User: What is the target, and where is the site?

Advisor: It is a bacterial VRR-NUC domain-containing protein. The site spans a loop, adjoining helices, a strand and the C-terminal tail. All structures and binding outcomes here are evaluated in silico, not measured.

User: The binder is a nanobody, and both chains are numbered sequentially.

Target: MSSTPEGKVKKDIKKLLDEAGFWRAGAKQPDIPVAGSYYMPVQNGMGVIGIPDFVGVAWGGRRFDIEAKAPGEAPTPNQLKRHEEIVAAGGIVLVVDDVSKLAEFFNDHPPNEPWEPPCR

Starting nanobody: QVQLVESGGGLVQAGGSLRLSCAASGFIIEKFVNYWYRQAPGKEREWVAAISARGDRTEYADSVKGRFTISRDNAKNTVYLQMNSLKPEDTAVYYCYVGGFFDYWGQGTQVTVSA

Computed backbone of the complex, before any changes:
């Protein structure tokens, strides 16, 4: 539920993305220049186990994913498997337990600009 | 280039202590959640400890709660795991992991606890 600590982090991330100009699938176009796009996979138990909470495109066409966690909580083993798959394919995974740190990340790496993540 | 380098492992008798370090370079660790994981032979990697990105919350697996302490020195860009009252079942390779960065794991440091 959105009243849990993780649910609050997830809600805050959604608000940050919307305010930063990310175009949510199915929503009205942002009033500011589009910084990227995203959707939130359905969490009803019928999809792939461990899929991150947010999936989108930014940084000049790069796939990104965001995993929301309560402060200090770890990804589950299934989530870690999904993270490995995404990164191996060239995507970005961000594990976020504090929306202000995500905002700092966007300031360091503006989503509307091409960005090349560090080599692994 | 991003690097996570674990150190401080070794052989120790049951009841003893070790302090593990994970020195990061190429990024600033305080922007991310920091974790310790471990993997014993023949077992899946398991979570041990976490410190929140803000640094104000720590979490531990039940098996280590009260014995292990995660901490972070932002000035040194380093995460620590203080391990006290070590038991043979703590024997494993210990990995640091920085959440919110490209699923990157350190090389690991071996901890062996003899009876």

How do they meet?

Advisor: In the model, the nanobody's CDR1 and CDR2 loops cover target Pro71 to Pro75 and reach target Asp97, Lys101 and Asp108. CDR3 lies along the target's Val93 strand and Pro118 tail, while framework aromatics rest on target Leu80. This design is the first baseline, meaning the best so far, and each round's swaps are made on the current baseline.

User: What do Ser52Lys, Gly100Pro and Phe102Met do?

Advisor: The modelled interaction gets much weaker, with no reliable pose. CDR2's Ser52 originally rests on target Pro71, and CDR3's Gly100 and Phe102 graze the target's strand and tail respectively. Proline may distort CDR3, but the swaps cannot be separated.

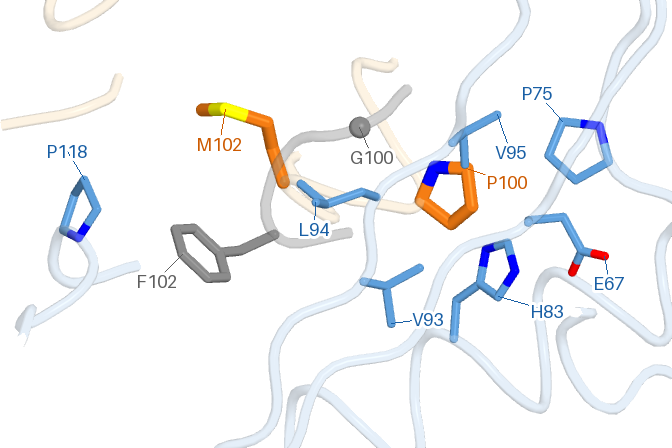
Phe102Met and Gly100Pro, overlaid on the earlier pose near target Val93, Leu94 and Pro118, with old side chains gray, new ones orange and target residues blue. Dashes in these pictures mark polar contacts in a single prediction; a bond that most other predictions lack is treated as absent in the text.

User: And Tyr35Pro, Tyr97Ser, Phe101Leu and Tyr104Asp?

Advisor: They underperform badly in silico, and the placement becomes uncertain. The original rings meet the target's Glu73 loop, Leu80, Pro118 and Arg120, respectively. Removing them together probably costs too much packing surface.

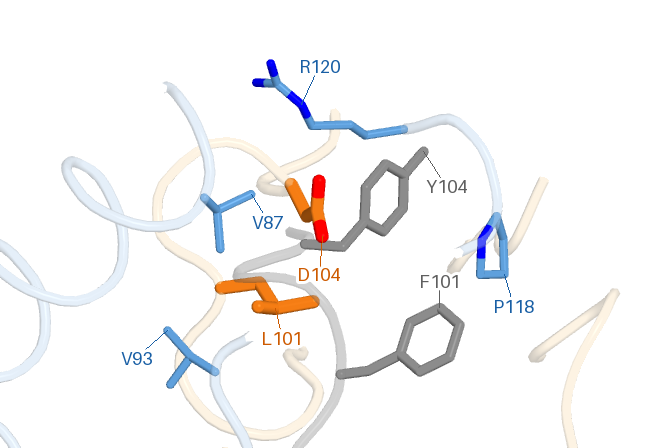
Phe101Leu and Tyr104Asp, overlaid on the earlier pose near target Val93, Pro118 and Arg120.

User: What about Gly100Ala with Phe101Tyr?

Advisor: The modelled interaction is essentially unchanged, so the baseline stays. Ala100, like glycine, only brushes the target's strand. Tyr101 keeps target Pro118, adds target Phe105 and Trp115, and pairs its backbone with target Val93, while binder Asp103 loses target Val87. The extra contacts bring no clear gain.

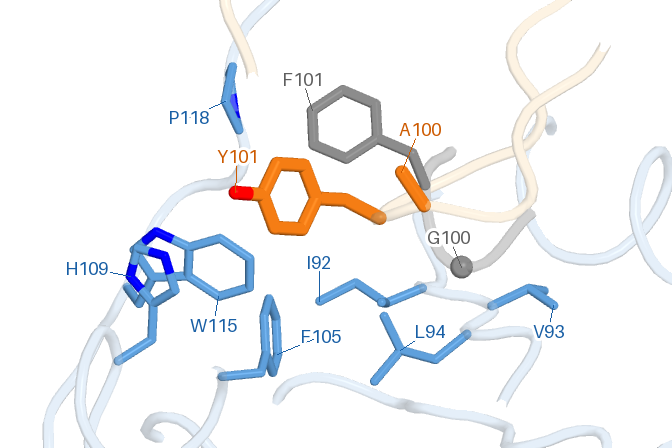
Phe101Tyr and Gly100Ala beside target Val93, Phe105, Trp115 and Pro118.

User: How do Ala53Gly and Phe102Tyr fare?

Advisor: They fall far short of the baseline in silico, without a dependable pose. CDR2's Ala53 normally contacts target Lys101 and hydrogen-bonds through its backbone to target Asp97. Glycine may loosen that turn, or the hydroxyl at 102 may fit poorly near target Val87.

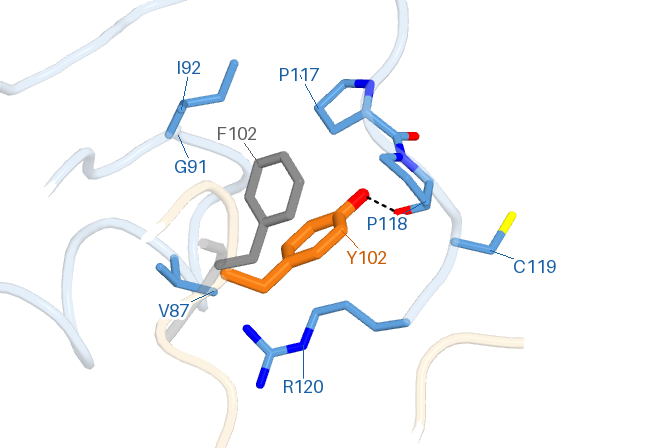
Phe102Tyr near target Val87, Pro118 and Arg120.

User: And Glu59Ser with Phe102Arg?

Advisor: The modelled interaction weakens sharply, and no convincing pose emerges. Glu59 in CDR2 ordinarily lies against target Gly72, which serine may not reach. Arginine also brings charge to a spot beside nonpolar target Val87 and Pro118.

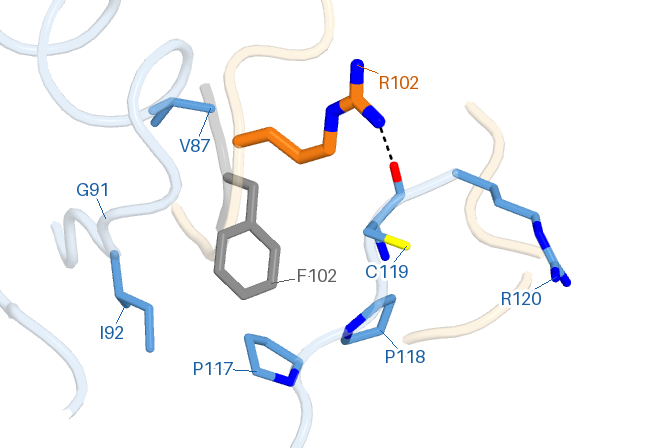
Phe102Arg near target Val87, Pro118 and Arg120.

User: What comes of Phe32Leu, Gly99Ala and Gly100Asn?

Advisor: This variant underperforms in silico and cannot be placed reliably. CDR1's Phe32 has no lasting target contact, and the glycines only skim the target's strand around Val95. Side chains there might crowd the strand or reshape CDR3.

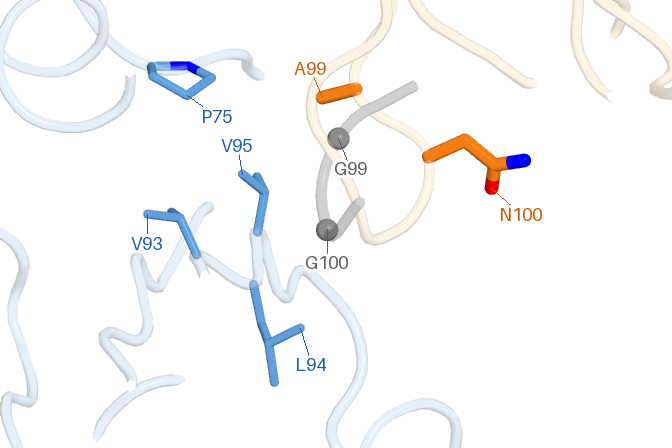
Gly99Ala and Gly100Asn beside target Val93, Leu94 and Val95.

User: What about Ala50Lys and Phe102Gly?

Advisor: They underperform heavily in silico, leaving the pose unresolved. CDR2's small Ala50 sits against target Gly72, where lysine probably lacks room. Glycine at 102 also gives up light contact with target Val87 and Pro118.

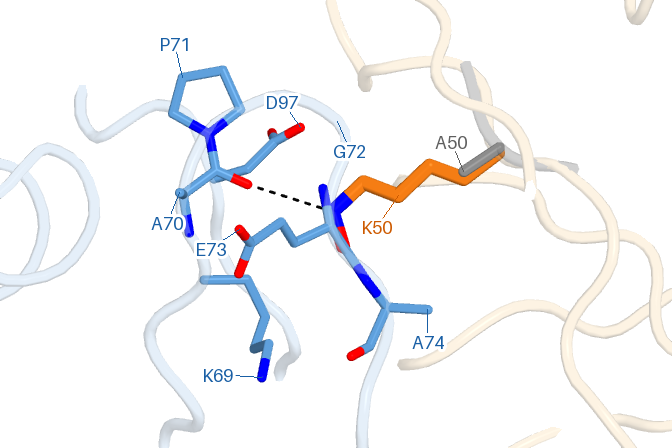
Ala50Lys beside target Pro71, Gly72 and Glu73.

User: And Arg54Leu, Arg57Lys, Glu59Tyr and Tyr104Phe?

Advisor: The modelled interaction is much weaker, with no trustworthy pose. In the baseline, Arg54 grazes target Asp98, Arg57 and Glu59 cover target Pro71 and Gly72, and Tyr104 meets target Arg120. Those contacts do not reveal which swap matters.

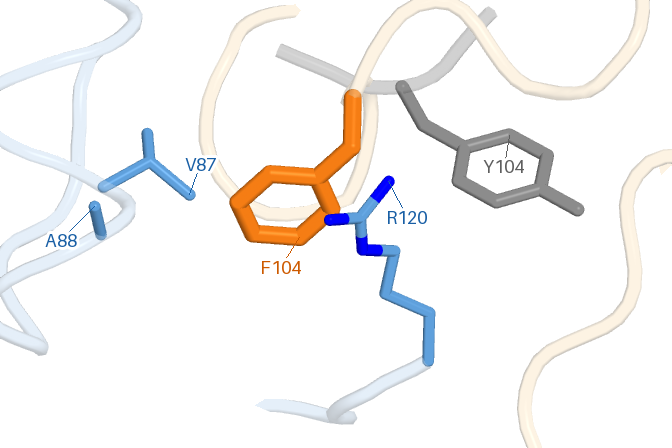
Tyr104Phe near target Val87, Ala88 and Arg120.

User: What happens with Lys31Arg, Phe32Trp, Phe102Leu and Asp103Ser?

Advisor: The variant outperforms the baseline in silico and replaces it. In CDR1, Lys31 forms a salt bridge with target Asp108; arginine's broad charged tip also reaches target Glu104, and its side chain lies against target Phe105. Trp32 reaches target Leu94 and Phe105, where phenylalanine has no steady contact. Leu102 meets target Arg120, while Ser103 gives up aspartate's packing on target His83 and Val87 and its hydrogen bond to target Glu84. The CDR1 gains plausibly outweigh the losses, though no swap is isolated.

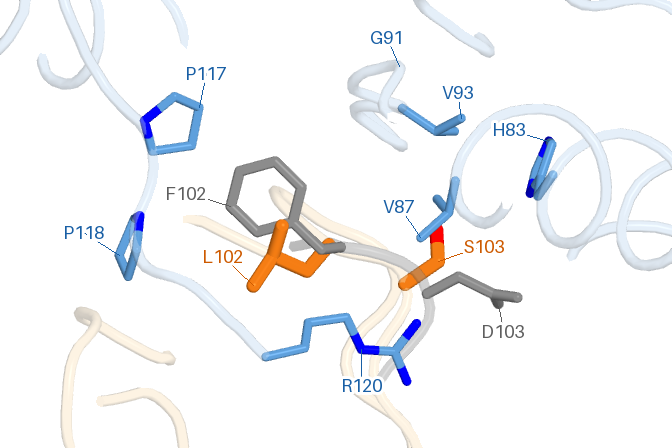
Phe102Leu and Asp103Ser near target His83, Val87 and Arg120.

User: What do Gly100Ala and Phe101Tyr do on this baseline?

Advisor: Here the modelled interaction gets stronger, and both are carried forward. Ala100 still only brushes the strand. Phe101 already contacts target Phe105, Trp115 and Pro118; tyrosine adds target Ile92 and Leu94, plus a backbone hydrogen bond with target Val93. The same pair made no clear difference earlier, so its value seems to depend on its surroundings, perhaps on binder Trp32 sharing this hydrophobic patch.

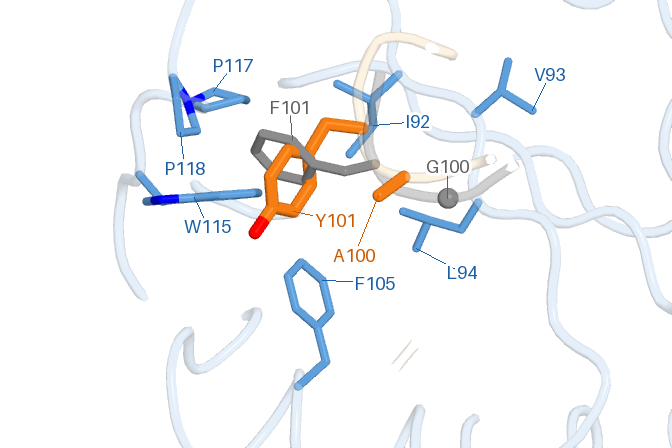
Phe101Tyr and Gly100Ala among target Ile92, Val93, Leu94 and Trp115.

User: And Tyr97Trp, Ala100Asp and Tyr101Met?

Advisor: They underperform by a wide margin in silico, with no settled pose. Tryptophan adds bulk where Tyr97 meets target Leu80, aspartate puts charge beside target Val93 and Leu94, and methionine removes the ring from the hydrophobic patch. Any could contribute.

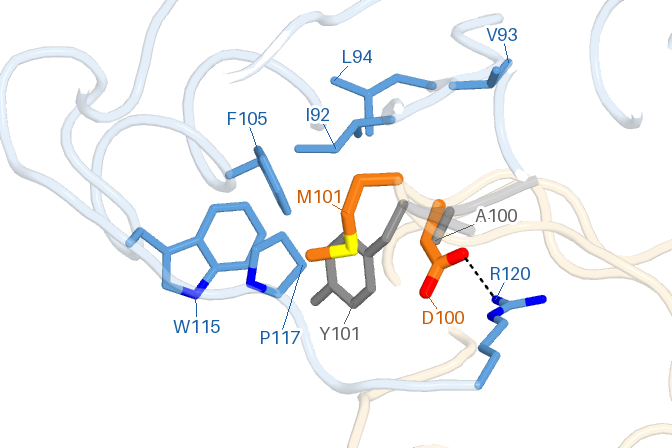
Tyr101Met and Ala100Asp near target Val93, Leu94, Phe105 and Trp115.

User: How about Tyr35Ser, Ala53Ser, Gly99Ala and Leu102Ile?

Advisor: The modelled interaction weakens greatly. CDR1's Tyr35 hydrogen-bonds to the backbone of target Glu73 and covers target Ala74 and Pro75, whereas serine hardly reaches the loop. Ala99 touches target Val95 but loses glycine's backbone hydrogen bond to it. Ser53 trades contact with target Lys101 for another bond to target Asp97, and Ile102, like leucine, meets target Val87. The losses at 35 and 99 look the likeliest causes.

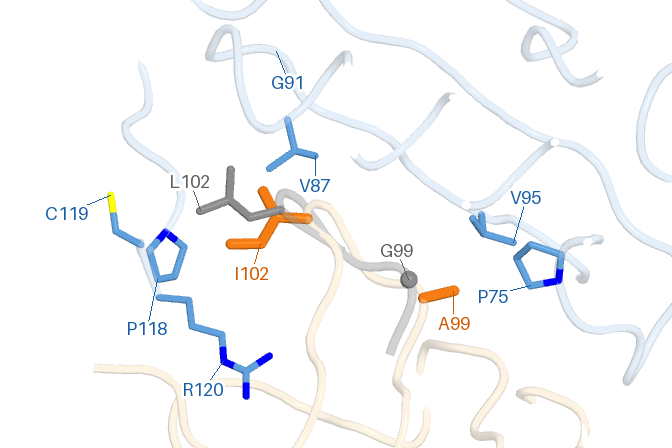
Leu102Ile and Gly99Ala near target Val87, Val95 and Pro118.

User: What about Arg57Ile, Tyr101Trp, Leu102Phe and Ser103Gly?

Advisor: They perform about level with the baseline in silico and are not kept. Ile57 preserves contact with target Pro71. Trp101 stays in the hydrophobic patch, exchanging the bond with target Val93 for one to the backbone of target Pro118. Phe102 touches target Val87 less than leucine does, and position 103 remains peripheral. Another large aromatic at 101 thus appears tolerated.

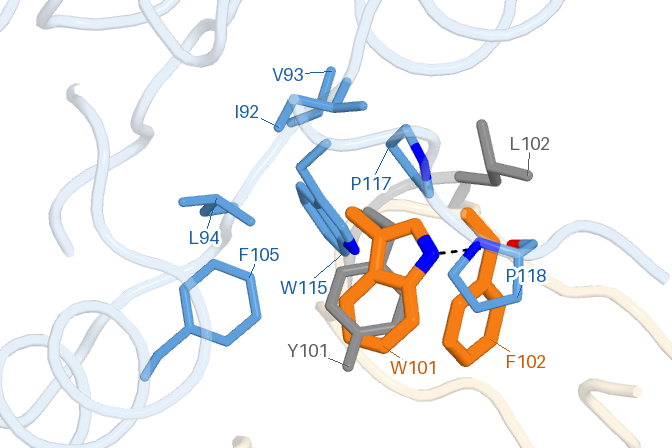
Tyr101Trp and Leu102Phe near target Phe105, Trp115, Pro117 and Pro118.

User: And Ile29Leu, Ala50Ser and Arg54Ala?

Advisor: The modelled interaction gets much stronger, making this the new baseline. Ser50 keeps alanine's close fit against target Gly72 and adds a hydrogen bond to its backbone, which suits a small hydroxyl side chain. Ala54 surrenders arginine's salt bridge with target Asp98, so that bridge seems dispensable. CDR1 position 29 has no steady contact either way. The new bond is a plausible contributor, but the credit belongs to the set.

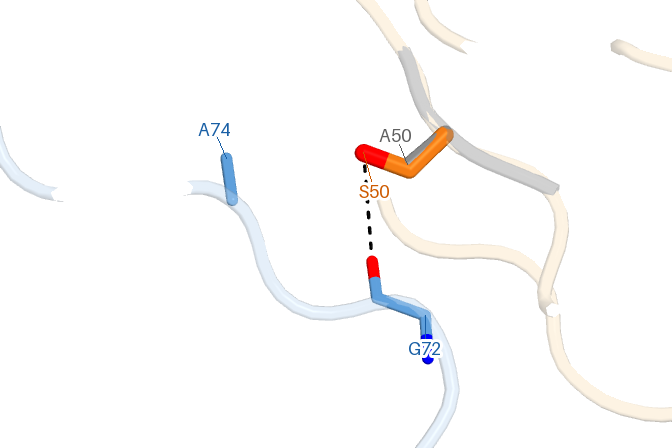
Ala50Ser beside target Gly72 and Ala74.

User: What do Tyr35Ser and Ser103Lys do?

Advisor: In silico, they underperform severely. Ser35 again loses tyrosine's bond to target Glu73 and most of its packing, and binder Ser50 loses its packing against target Gly72. Lys103, like serine, makes only glancing contact. The missing ring is the likelier cause, although lysine near target Arg120 could be unfavorable too.

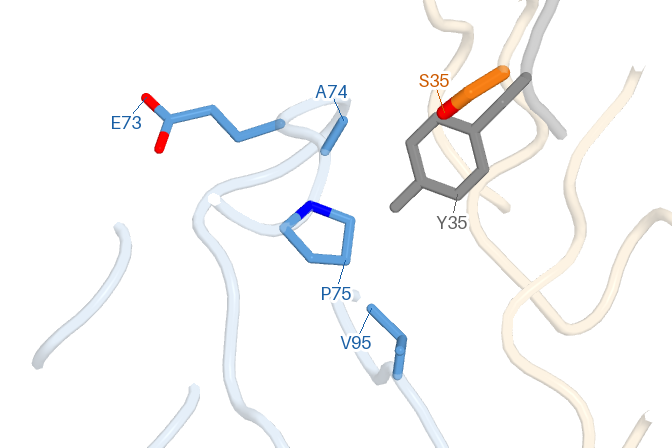
Tyr35Ser beside target Glu73, Ala74 and Pro75.

User: And Tyr35Ala, Ser50Thr, Tyr101Asn and Leu102His?

Advisor: The result is a far weaker modelled interaction. Ala35 loses steady contact with the target's loop, and Thr50 touches it without serine's hydrogen bond. Asn101 keeps the backbone bond with target Val93 but packs only against target Trp115. His102 retains leucine's contacts and also bonds to target Val93. Backbone pairing apparently cannot make up for the lost rings.

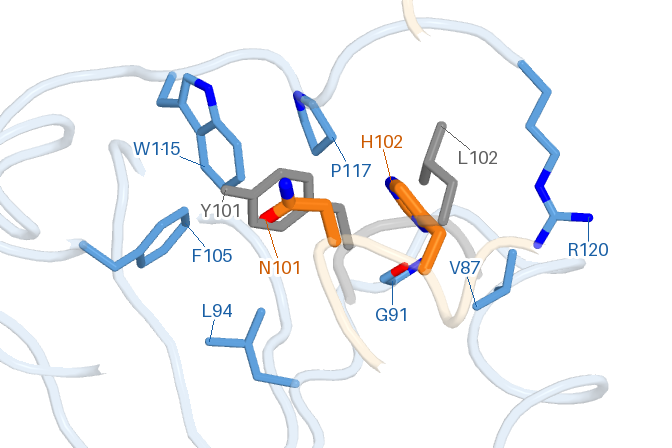
Tyr101Asn and Leu102His near target Val87, Leu94, Phe105 and Trp115.

User: What about Arg31Tyr, Glu59Tyr and Gly99Phe?

Advisor: This set strongly underperforms in silico. Tyr31 keeps arginine's packing but replaces the salt bridges to target Glu104 and Asp108 with a hydrogen bond to the latter. Phe99 contacts target Leu80 and Val95 but loses glycine's backbone bond with Val95. Tyr59 stays on target Gly72 and gains a bond to target Pro71. Lost charge pairing and disrupted strand pairing probably outweigh the additions.

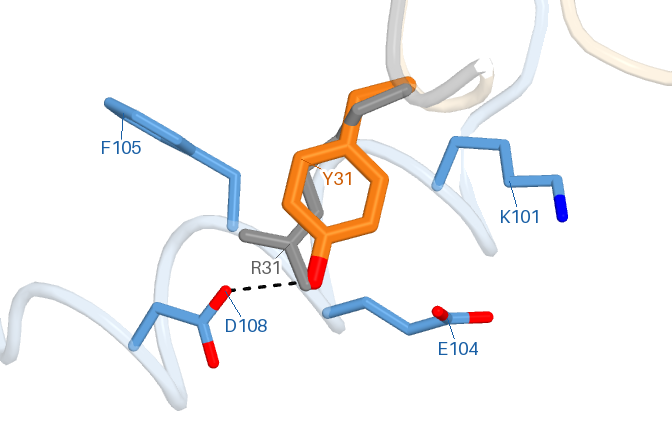
Arg31Tyr beside target Lys101, Glu104, Phe105 and Asp108.

User: Which design is best overall?

Advisor: The one carrying Ile29Leu, Lys31Arg, Phe32Trp, Ala50Ser, Arg54Ala, Gly100Ala, Phe101Tyr, Phe102Leu and Asp103Ser. It far outperforms the start in silico, with a confidently predicted interface.

Its sequence: QVQLVESGGGLVQAGGSLRLSCAASGFILERWVNYWYRQAPGKEREWVASISAAGDRTEYADSVKGRFTISRDNAKNTVYLQMNSLKPEDTAVYYCYVGAYLSYWGQGTQVTVSA

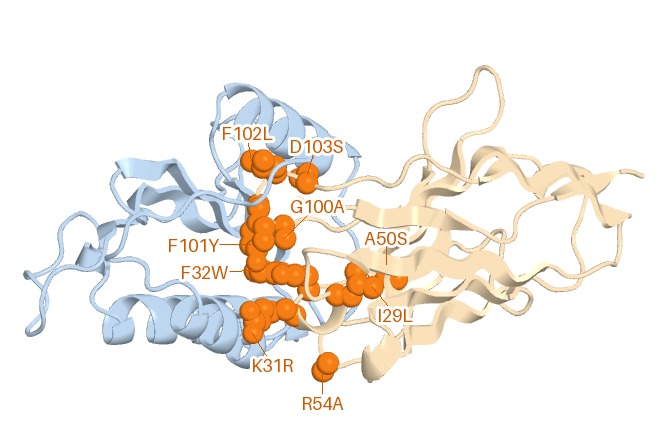
The final complex, with the target pale blue, the binder pale orange and side chains that differ from the start as orange spheres.

User: So what does this target want from a binder?

Advisor: The predictions favor large aromatics, binder Trp32 and Tyr101, on the hydrophobic patch around target Leu94, Phe105 and Trp115, with Arg31 pairing with target Glu104 and Asp108 alongside. On the target's Pro71 to Pro75 loop, they favor Tyr35 and a small Ser50, both bonding to the backbone. Along the target's strand, they favor Gly99 and a small residue at 100, with binder positions 99 and 101 pairing with target Val95 and Val93. Binder Leu102 covers target Val87, and Tyr37 and Tyr97 cover target Leu80.

Since swaps always come in groups, these preferences are inferences. The predictions argue against removing the ring at binder position 35 or 101, adding a side chain at 99, putting bulk at 50, or bringing charge to 100 or 102.